The target was a plasmid stabilization system family protein from Pseudomonas.

Target sequence: MPQIELSEKADSDLEAIHEHYAGLMGHQRADEVVSTILESIEQLATFTGMGRPSQAPDVRELVLTRYPFLVSYVVRSQVVFIVRVLHERNERLNTPKIPDQFS

Starting nanobody, numbered sequentially along the chain: EVQLLESGGGLVQPGGSLRLSCAASGFRFLTSFDSWVRQAPGKGPEWVSGIIAYNGKTYYADSVKGRFTISRDNSKNTLYLQMNSLRAEDTAVYYCARERVFYSPDSRDYRGQGTLVTVSS

Co-folded model of the target and the binder:
Amino acid sequence: MPQIELSEKADSDLEAIHEHYAGLMGHQRADEVVSTILESIEQLATFTGMGRPSQAPDVRELVLTRYPFLVSYVVRSQVVFIVRVLHERNERLNTPKIPDQFS
Amino acid sequence: EVQLLESGGGLVQPGGSLRLSCAASGFRFLTSFDSWVRQAPGKGPEWVSGIIAYNGKTYYADSVKGRFTISRDNSKNTLYLQMNSLRAEDTAVYYCARERVFYSPDSRDYRGQGTLVTVSS
């Protein structure tokens, strides 16, 4: 089974998501949101193809149903590499050249 | 920086109980795997128990299964070890440790200073 690896940016994305929800709804709800994202990421070790292909070659996107997040990842022979965890509504606003509220 | 500080050790009679705490200062990660490791005098370190922060799954060494309970309070960033039915062989310095569940080349493992548990008549 391939190993899951989080990029530095994906770690930062998860921290920003947690901080955002903690400020809006308290720590318990923020923990629930981030835990659900992490459980979905964990499943990618078993079901590496459950996301959809993205515009970038070899990059796949897992669209979460319970919360509006998108996990972009790359599959290699022994590693599922998590590139970003982005809010689905803000996907276009999170292009690399323009920082937004999660950065 | 993450710092880990253990407390709750002491002298206890066989059959007694103690509860260890590990306060983490700094920042909280749901991706952590937190564990207790003990080292008896003159021996190497022995892993005791662990818990995954985001899903709460717990793991125990066979030597403590049924007697020790690990838990975590995410809101307080604190790890606990409830030790019941203590035996002389449980005498050790107990350390808490924090690792990452998922591999990250930039991640660091952390360990506290330890708290002494002595089980003696």

All structures and effects on binding described here were predicted by computation, and none was measured.

## Mutant 1: T31E

In the starting nanobody, T31 of CDR1 rested against L38 on a target helix. T31E was computed to be unfavorable, and no reliable binding pose emerged. A negative charge was probably hard to accommodate beside the hydrophobic leucine.

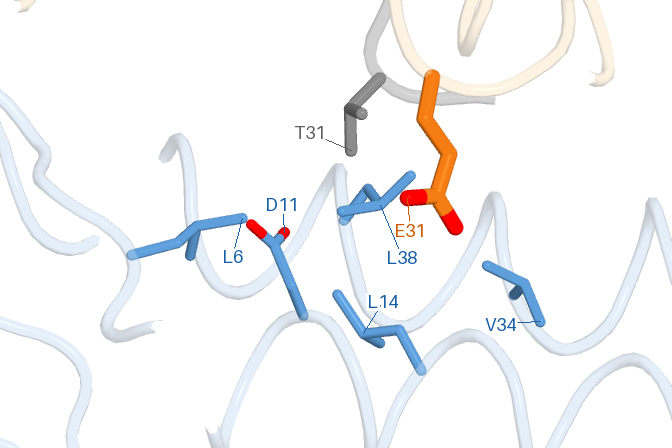
T31E overlaid on the earlier pose, with the old side chain in gray, the new in orange, and target residues including V34 and L38 in blue. Throughout, dashed lines are the polar contacts of just the one model drawn; the text goes by what most predictions agree on, which may be fewer bonds.

## Mutant 2: L30I, Y103N, D106E

Binder L30 touched target D31 and V34, while binder D106 lay near the like-charged target E8. Binder Y103 contacted target E5 and formed backbone hydrogen bonds with target I4 and L6. The triple mutant was a poorer predicted binder than the start. Its pose was uncertain, and no single mutation could be blamed.

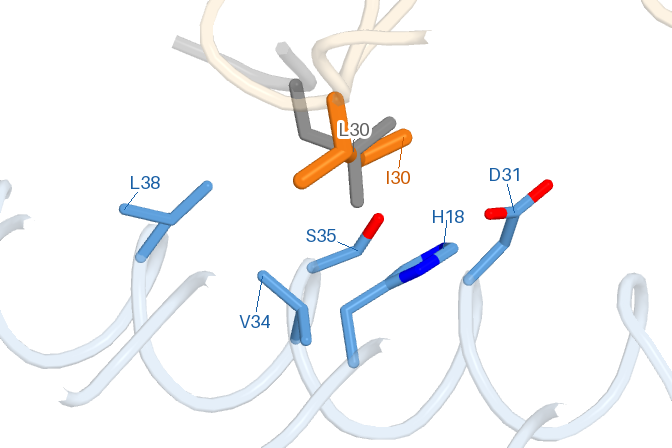
L30I with target D31 and V34.

## Mutant 3: L30K, Y54V, R100K

Besides L30, this mutant altered R100, which formed a salt bridge with target D11, and Y54 of CDR2, which lay along target S35, L38, E39 and E42. It was predicted to bind more weakly and could not be placed reliably. Possible costs included the loss of the tyrosine ring and its hydrogen bond to target E42.

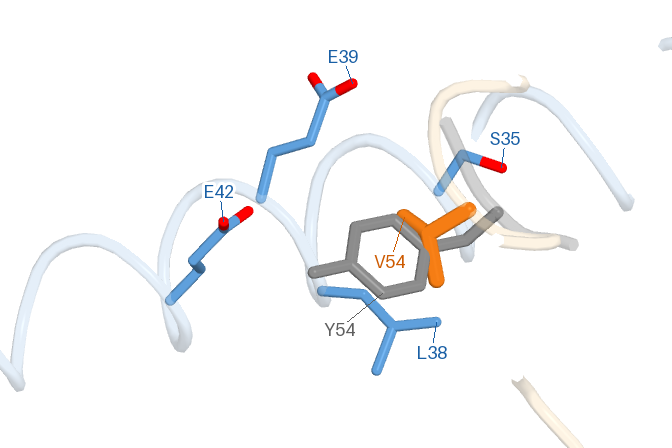
Y54V overlaid on the earlier pose, with target S35, L38, E39 and E42.

## Mutant 4: R28T, T31N, V101Y

Binder R28 made hydrogen bonds to target H18 and H27 and a salt bridge with target D31. Binder T31 touched target L38, whereas V101 had no consistent partner. Together the mutations were predicted to be deleterious, with no dependable contacts to explain why.

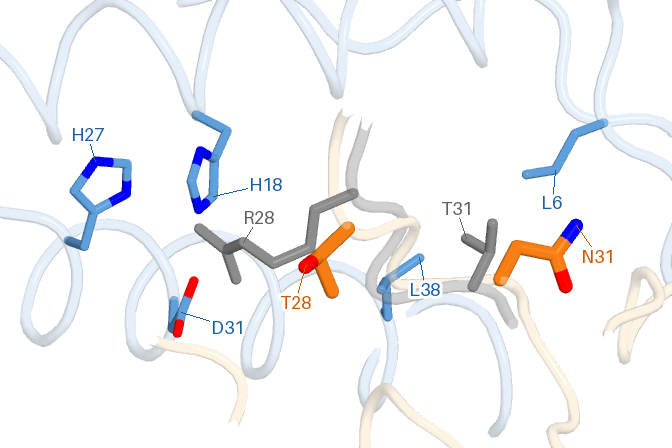
T31N and R28T superimposed on the earlier pose, with target H18, H27, D31 and L38.

## Mutant 5: L30I, Y54P, F102W

Binder L30 and Y54 faced the target helix, and F102 of CDR3 lay against target strand residues I4 and L6. Replacing all three was computed to be unfavorable. The pose was unresolved, although proline may have both removed aromatic packing and distorted CDR2.

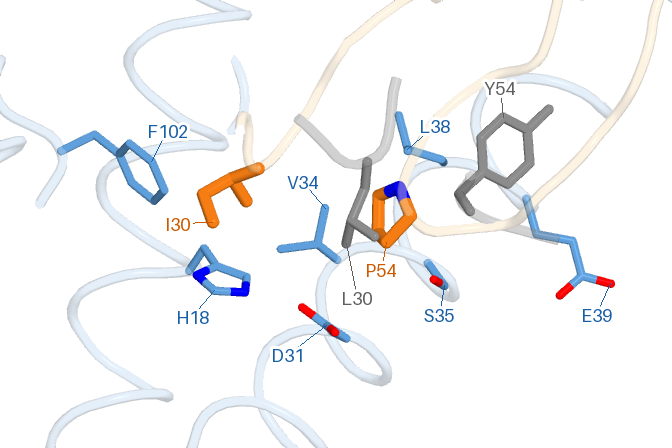
Y54P and L30I with target D31, V34, S35, L38 and E39.

## Mutant 6: L30Y, Y54E, R100Q

The same helix-facing pair was mutated along with R100, the partner of target D11. The result was a poorer predicted binder without a well-defined pose. Electrostatics offered one explanation, since the mutant lost a positive charge and gained a negative one opposite an acidic surface.

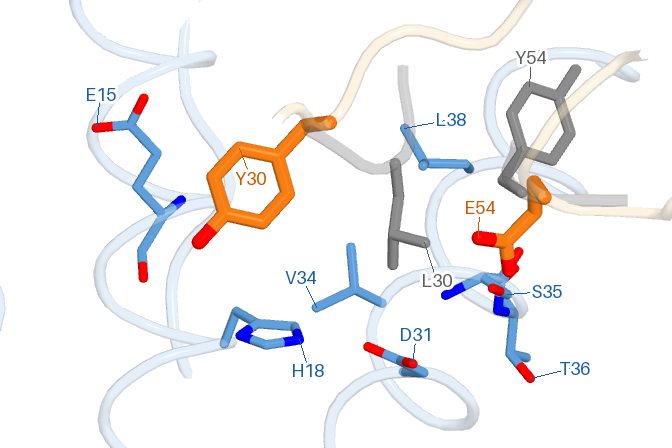
Y54E and L30Y overlaid on the earlier pose, with target D31, V34, S35 and L38.

## Mutant 7: L30Y, Y54I, N55K

Here L30 and Y54 changed together with N55, which only grazed target E39 and E42. Weaker binding was predicted, so the start remained the running best. No trustworthy pose was obtained, but any attraction between lysine and those glutamates was apparently insufficient to offset the other changes.

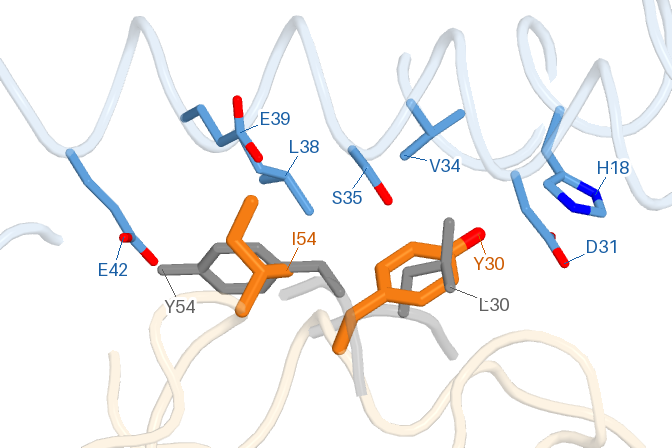
Y54I and L30Y with target V34, L38, E39 and E42.

## Mutant 8: R28T, D106S, R108K

Binder R28 engaged target H18, H27 and D31, binder D106 sat near target E8, and binder R108 made no lasting contact. The combination was predicted to be beneficial and became the running best. S106 now lay against target E8, while neither T28 nor K108 held a steady contact. Relief of charge repulsion at position 106 was a plausible cause, though that mutation was not tested alone.

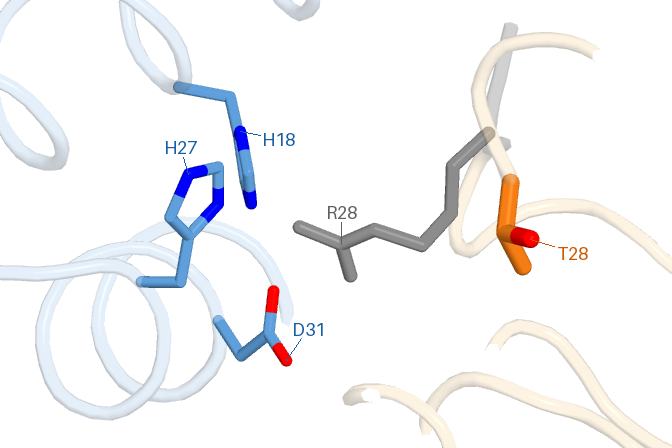
R28T with target H18, H27 and D31.

## Mutant 9: S104D

In the running best, S104 lightly brushed target L6 and D11. S104D was computed to be strongly unfavorable and left the pose undetermined. The added carboxylate was probably repelled by target D11.

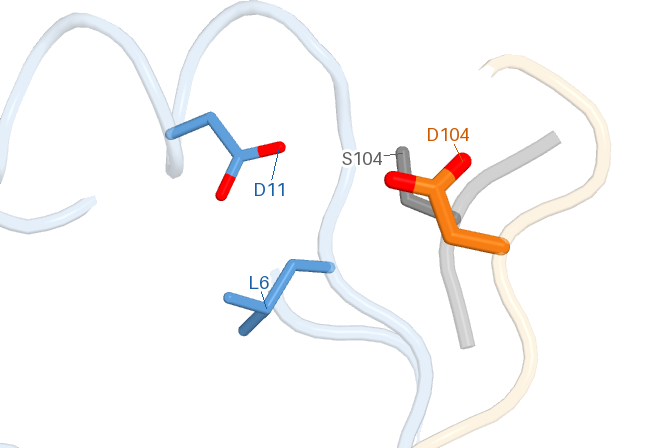
S104D superimposed on the earlier pose, with target L6 and D11.

## Mutant 10: F29L, L30F

This mutant swapped two CDR1 neighbors, F29, which had contacted target E15 in the starting design, and L30, which touched target D31 and V34. It was predicted to bind far more weakly, with no credible pose. Because composition was unchanged, side-chain shape and placement seemed to matter more than overall hydrophobicity.

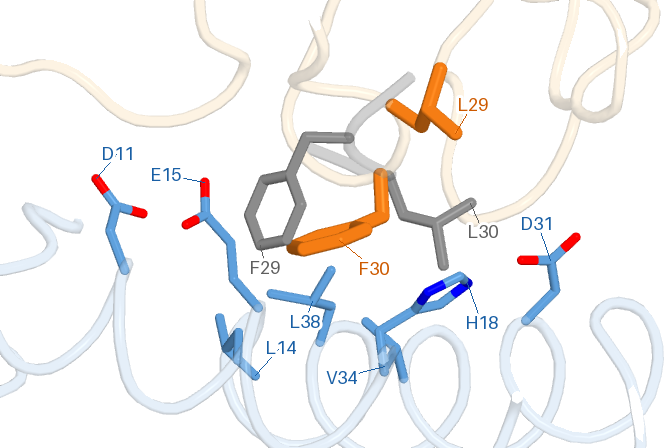
L30F and F29L with target E15, H18, D31 and V34.

## Mutant 11: T31N

T31, next to target L38, was now changed to asparagine alone. The mutant was predicted to bind more tightly and became the running best. N31 still rested on target L38, so the contacts did not explain the gain, although comparison with T31E suggested a preference for a compact, neutral side chain. The same mutation had appeared in mutant 4, showing that an unfavorable combination can contain a change that helps in another background.

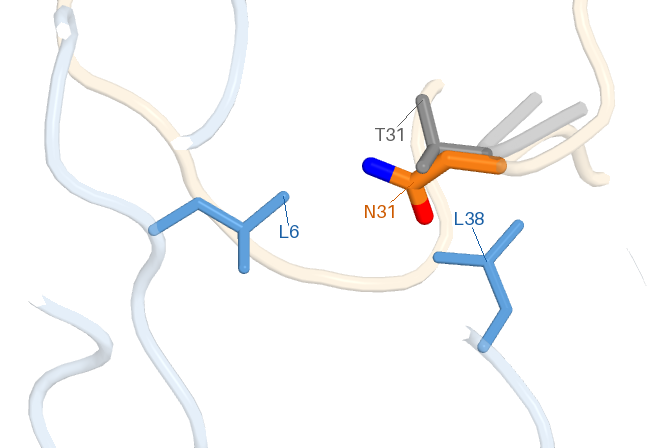
T31N with target L6 and L38.

## Mutant 12: Y54K

Binder Y54 covered target S35, L38, E39 and E42 and hydrogen-bonded to the last of these. Lysine here gave a much poorer predicted binder that could not be positioned with confidence. A complementary charge apparently could not substitute for the broad ring and its hydroxyl.

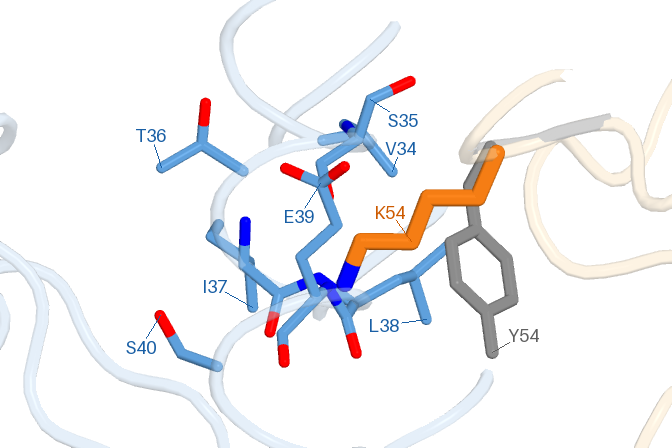
Y54K overlaid on the earlier pose, with target S35, L38 and E39.

## Mutant 13: T28R, Y103R

Binder T28 only skimmed target H18 and D31, while Y103 touched target E5 and shared a backbone hydrogen bond with target L6. The pair was computed to be favorable, and both mutations entered the running best. The restored R28 lay against target H27, R103 kept the backbone bond but lost the E5 contact, and binder S104 gained packing against target D11. Added positive charge may have suited the acidic target, although neither arginine formed a salt bridge.

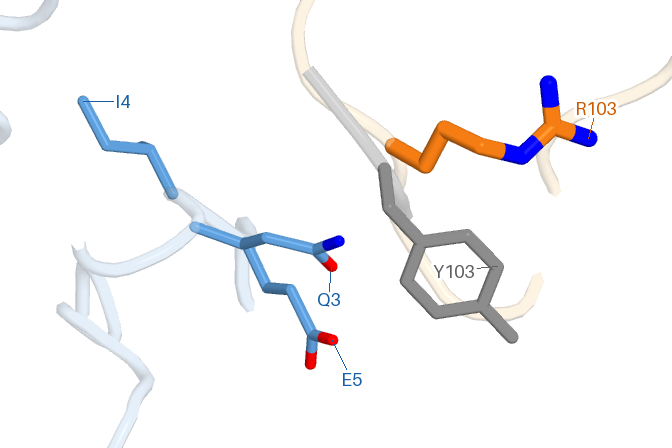
Y103R with target Q3, I4 and E5.

## Mutant 14: R28S

R28, in contact with target H27, was shortened to serine. The mutation was predicted to be roughly neutral, and the running best kept its arginine. S28 had no persistent partner, suggesting that this contact contributed little and, indirectly, that Y103R mattered more in the preceding pair.

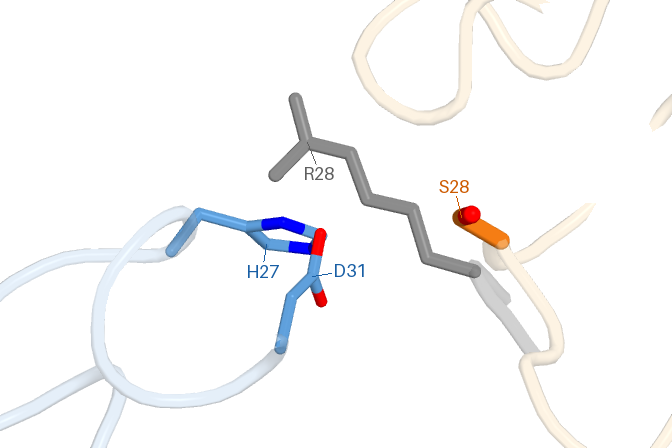
R28S with target H27 and D31.

## Mutant 15: L30V, R103G

Binder L30 abutted target D31 and V34, and R103 bonded through its backbone to target L6. Trimming both side chains was predicted to be deleterious. All these contacts persisted and so did not account for the decline. Valine may have filled the site less well, or glycine may have loosened CDR3 while removing a useful charge.

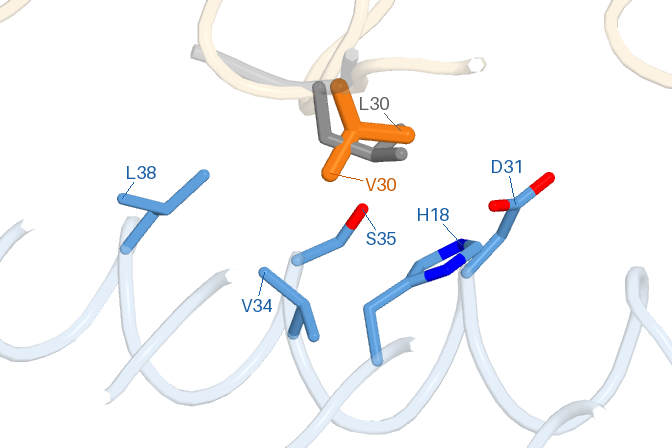
L30V with target D31 and V34.

## Mutant 16: L30Y, F102T, S104V

Along with the helix-facing L30, this mutant changed F102, which by now spanned target I4, L6, L38, I41 and E42, and S104, which touched target L6 and hydrogen-bonded to target D11. Predicted binding was much weaker, and the pose became unreliable. Loss of the ring, loss of the serine hydroxyl and crowding at position 30 could each have contributed.

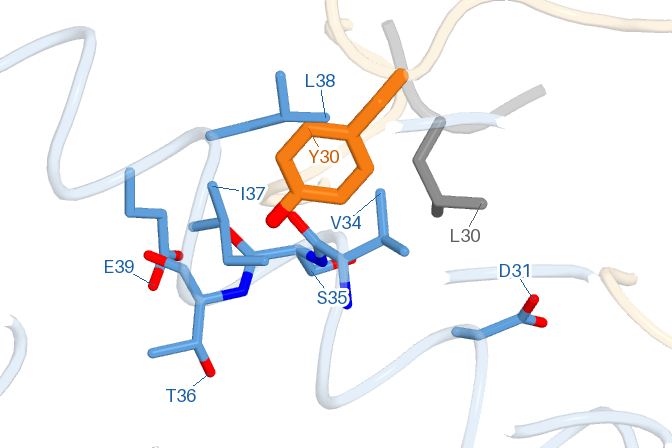
L30Y superimposed on the earlier pose, with target D31, V34, S35 and L38.

## Mutant 17: Y54S, S106G

Binder Y54 stretched along the target helix from S35 to E42, and binder S106 hydrogen-bonded to target E8 through both backbone and side chain. The double mutation was computed to be highly unfavorable. S54 reached only target S35, and G106 made no stable contact. Both losses probably mattered, but their shares could not be separated.

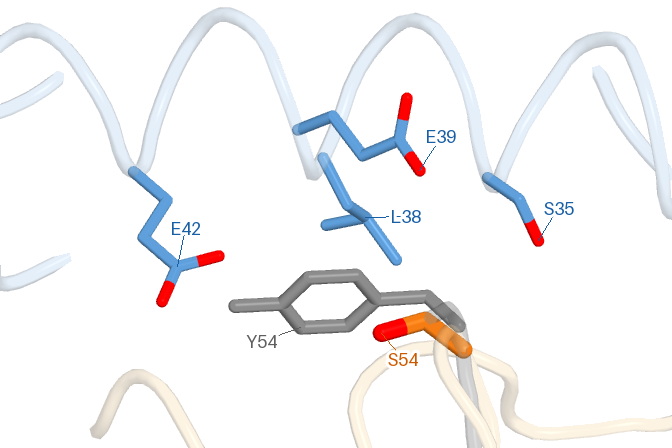
Y54S with target S35, L38, E39 and E42.

## Mutant 18: R28F, F102W

Binder R28 touched target H27, while F102 occupied the largely hydrophobic patch between the target's strand and helix. The mutant was a poorer predicted binder than the running best. F28 made only glancing contact with target H18 and D31, and W102 retained the patch except for target L6. Given the tolerance for serine at position 28, an imperfect fit of the larger tryptophan seemed the likelier cause, though it was not isolated.

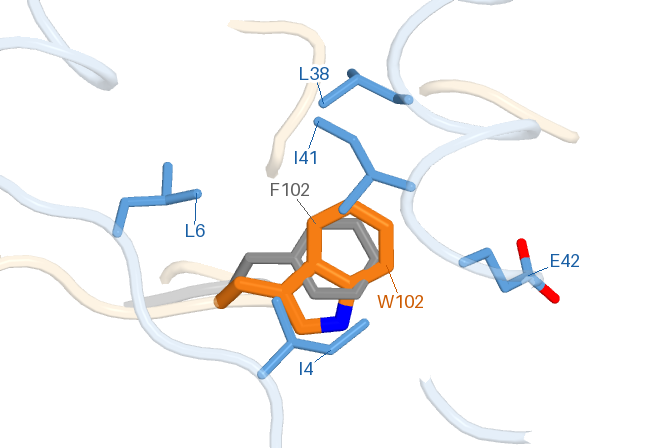
F102W with target I4, L6, L38, I41 and E42.

## The overall best and the target's preferences

Mutant 13 ranked highest, differing from the start by T31N, Y103R, D106S and R108K. It was a far better predicted binder than the start, with a confidently modelled interface.

Final sequence: EVQLLESGGGLVQPGGSLRLSCAASGFRFLNSFDSWVRQAPGKGPEWVSGIIAYNGKTYYADSVKGRFTISRDNSKNTLYLQMNSLRAEDTAVYYCARERVFRSPSSKDYRGQGTLVTVSS

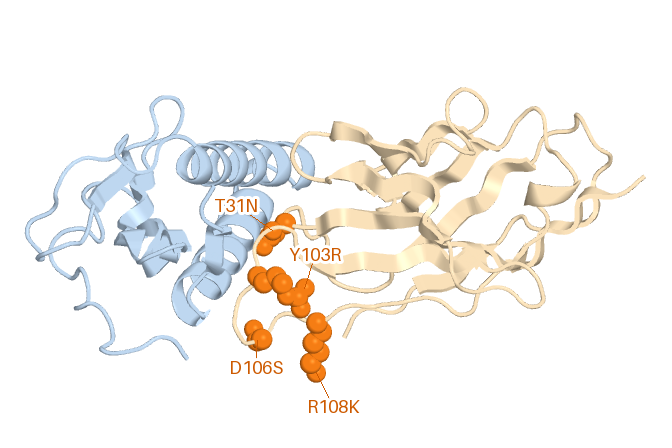
The final complex, with the target in pale blue, the binder in pale orange, and side chains that differ from the start as orange spheres.

The predictions favored a binder with two aromatic anchors: Y54 along the target helix, hydrogen-bonded to target E42, and F102 against target I4, L6, L38 and I41. In CDR1 they favored a neutral asparagine at position 31 beside target L38, and leucine at position 30 against target D31 and V34, while position 28 was more permissive. The evidence for binder L30, R100 and F102 came only from modelled contacts and combined mutations.

Along the target's acidic N-terminal region, the preferred CDR3 paired R100 with target D11, bonded the R103 backbone to target L6, and offered the small hydroxyl side chains of S104 and S106 to target D11 and E8, respectively. The predictions argued against acidic residues at binder positions 31 and 104, and probably 106, against exchanging Y54 for a non-aromatic residue, and, more tentatively, against altering the size or shape of L30 and F102.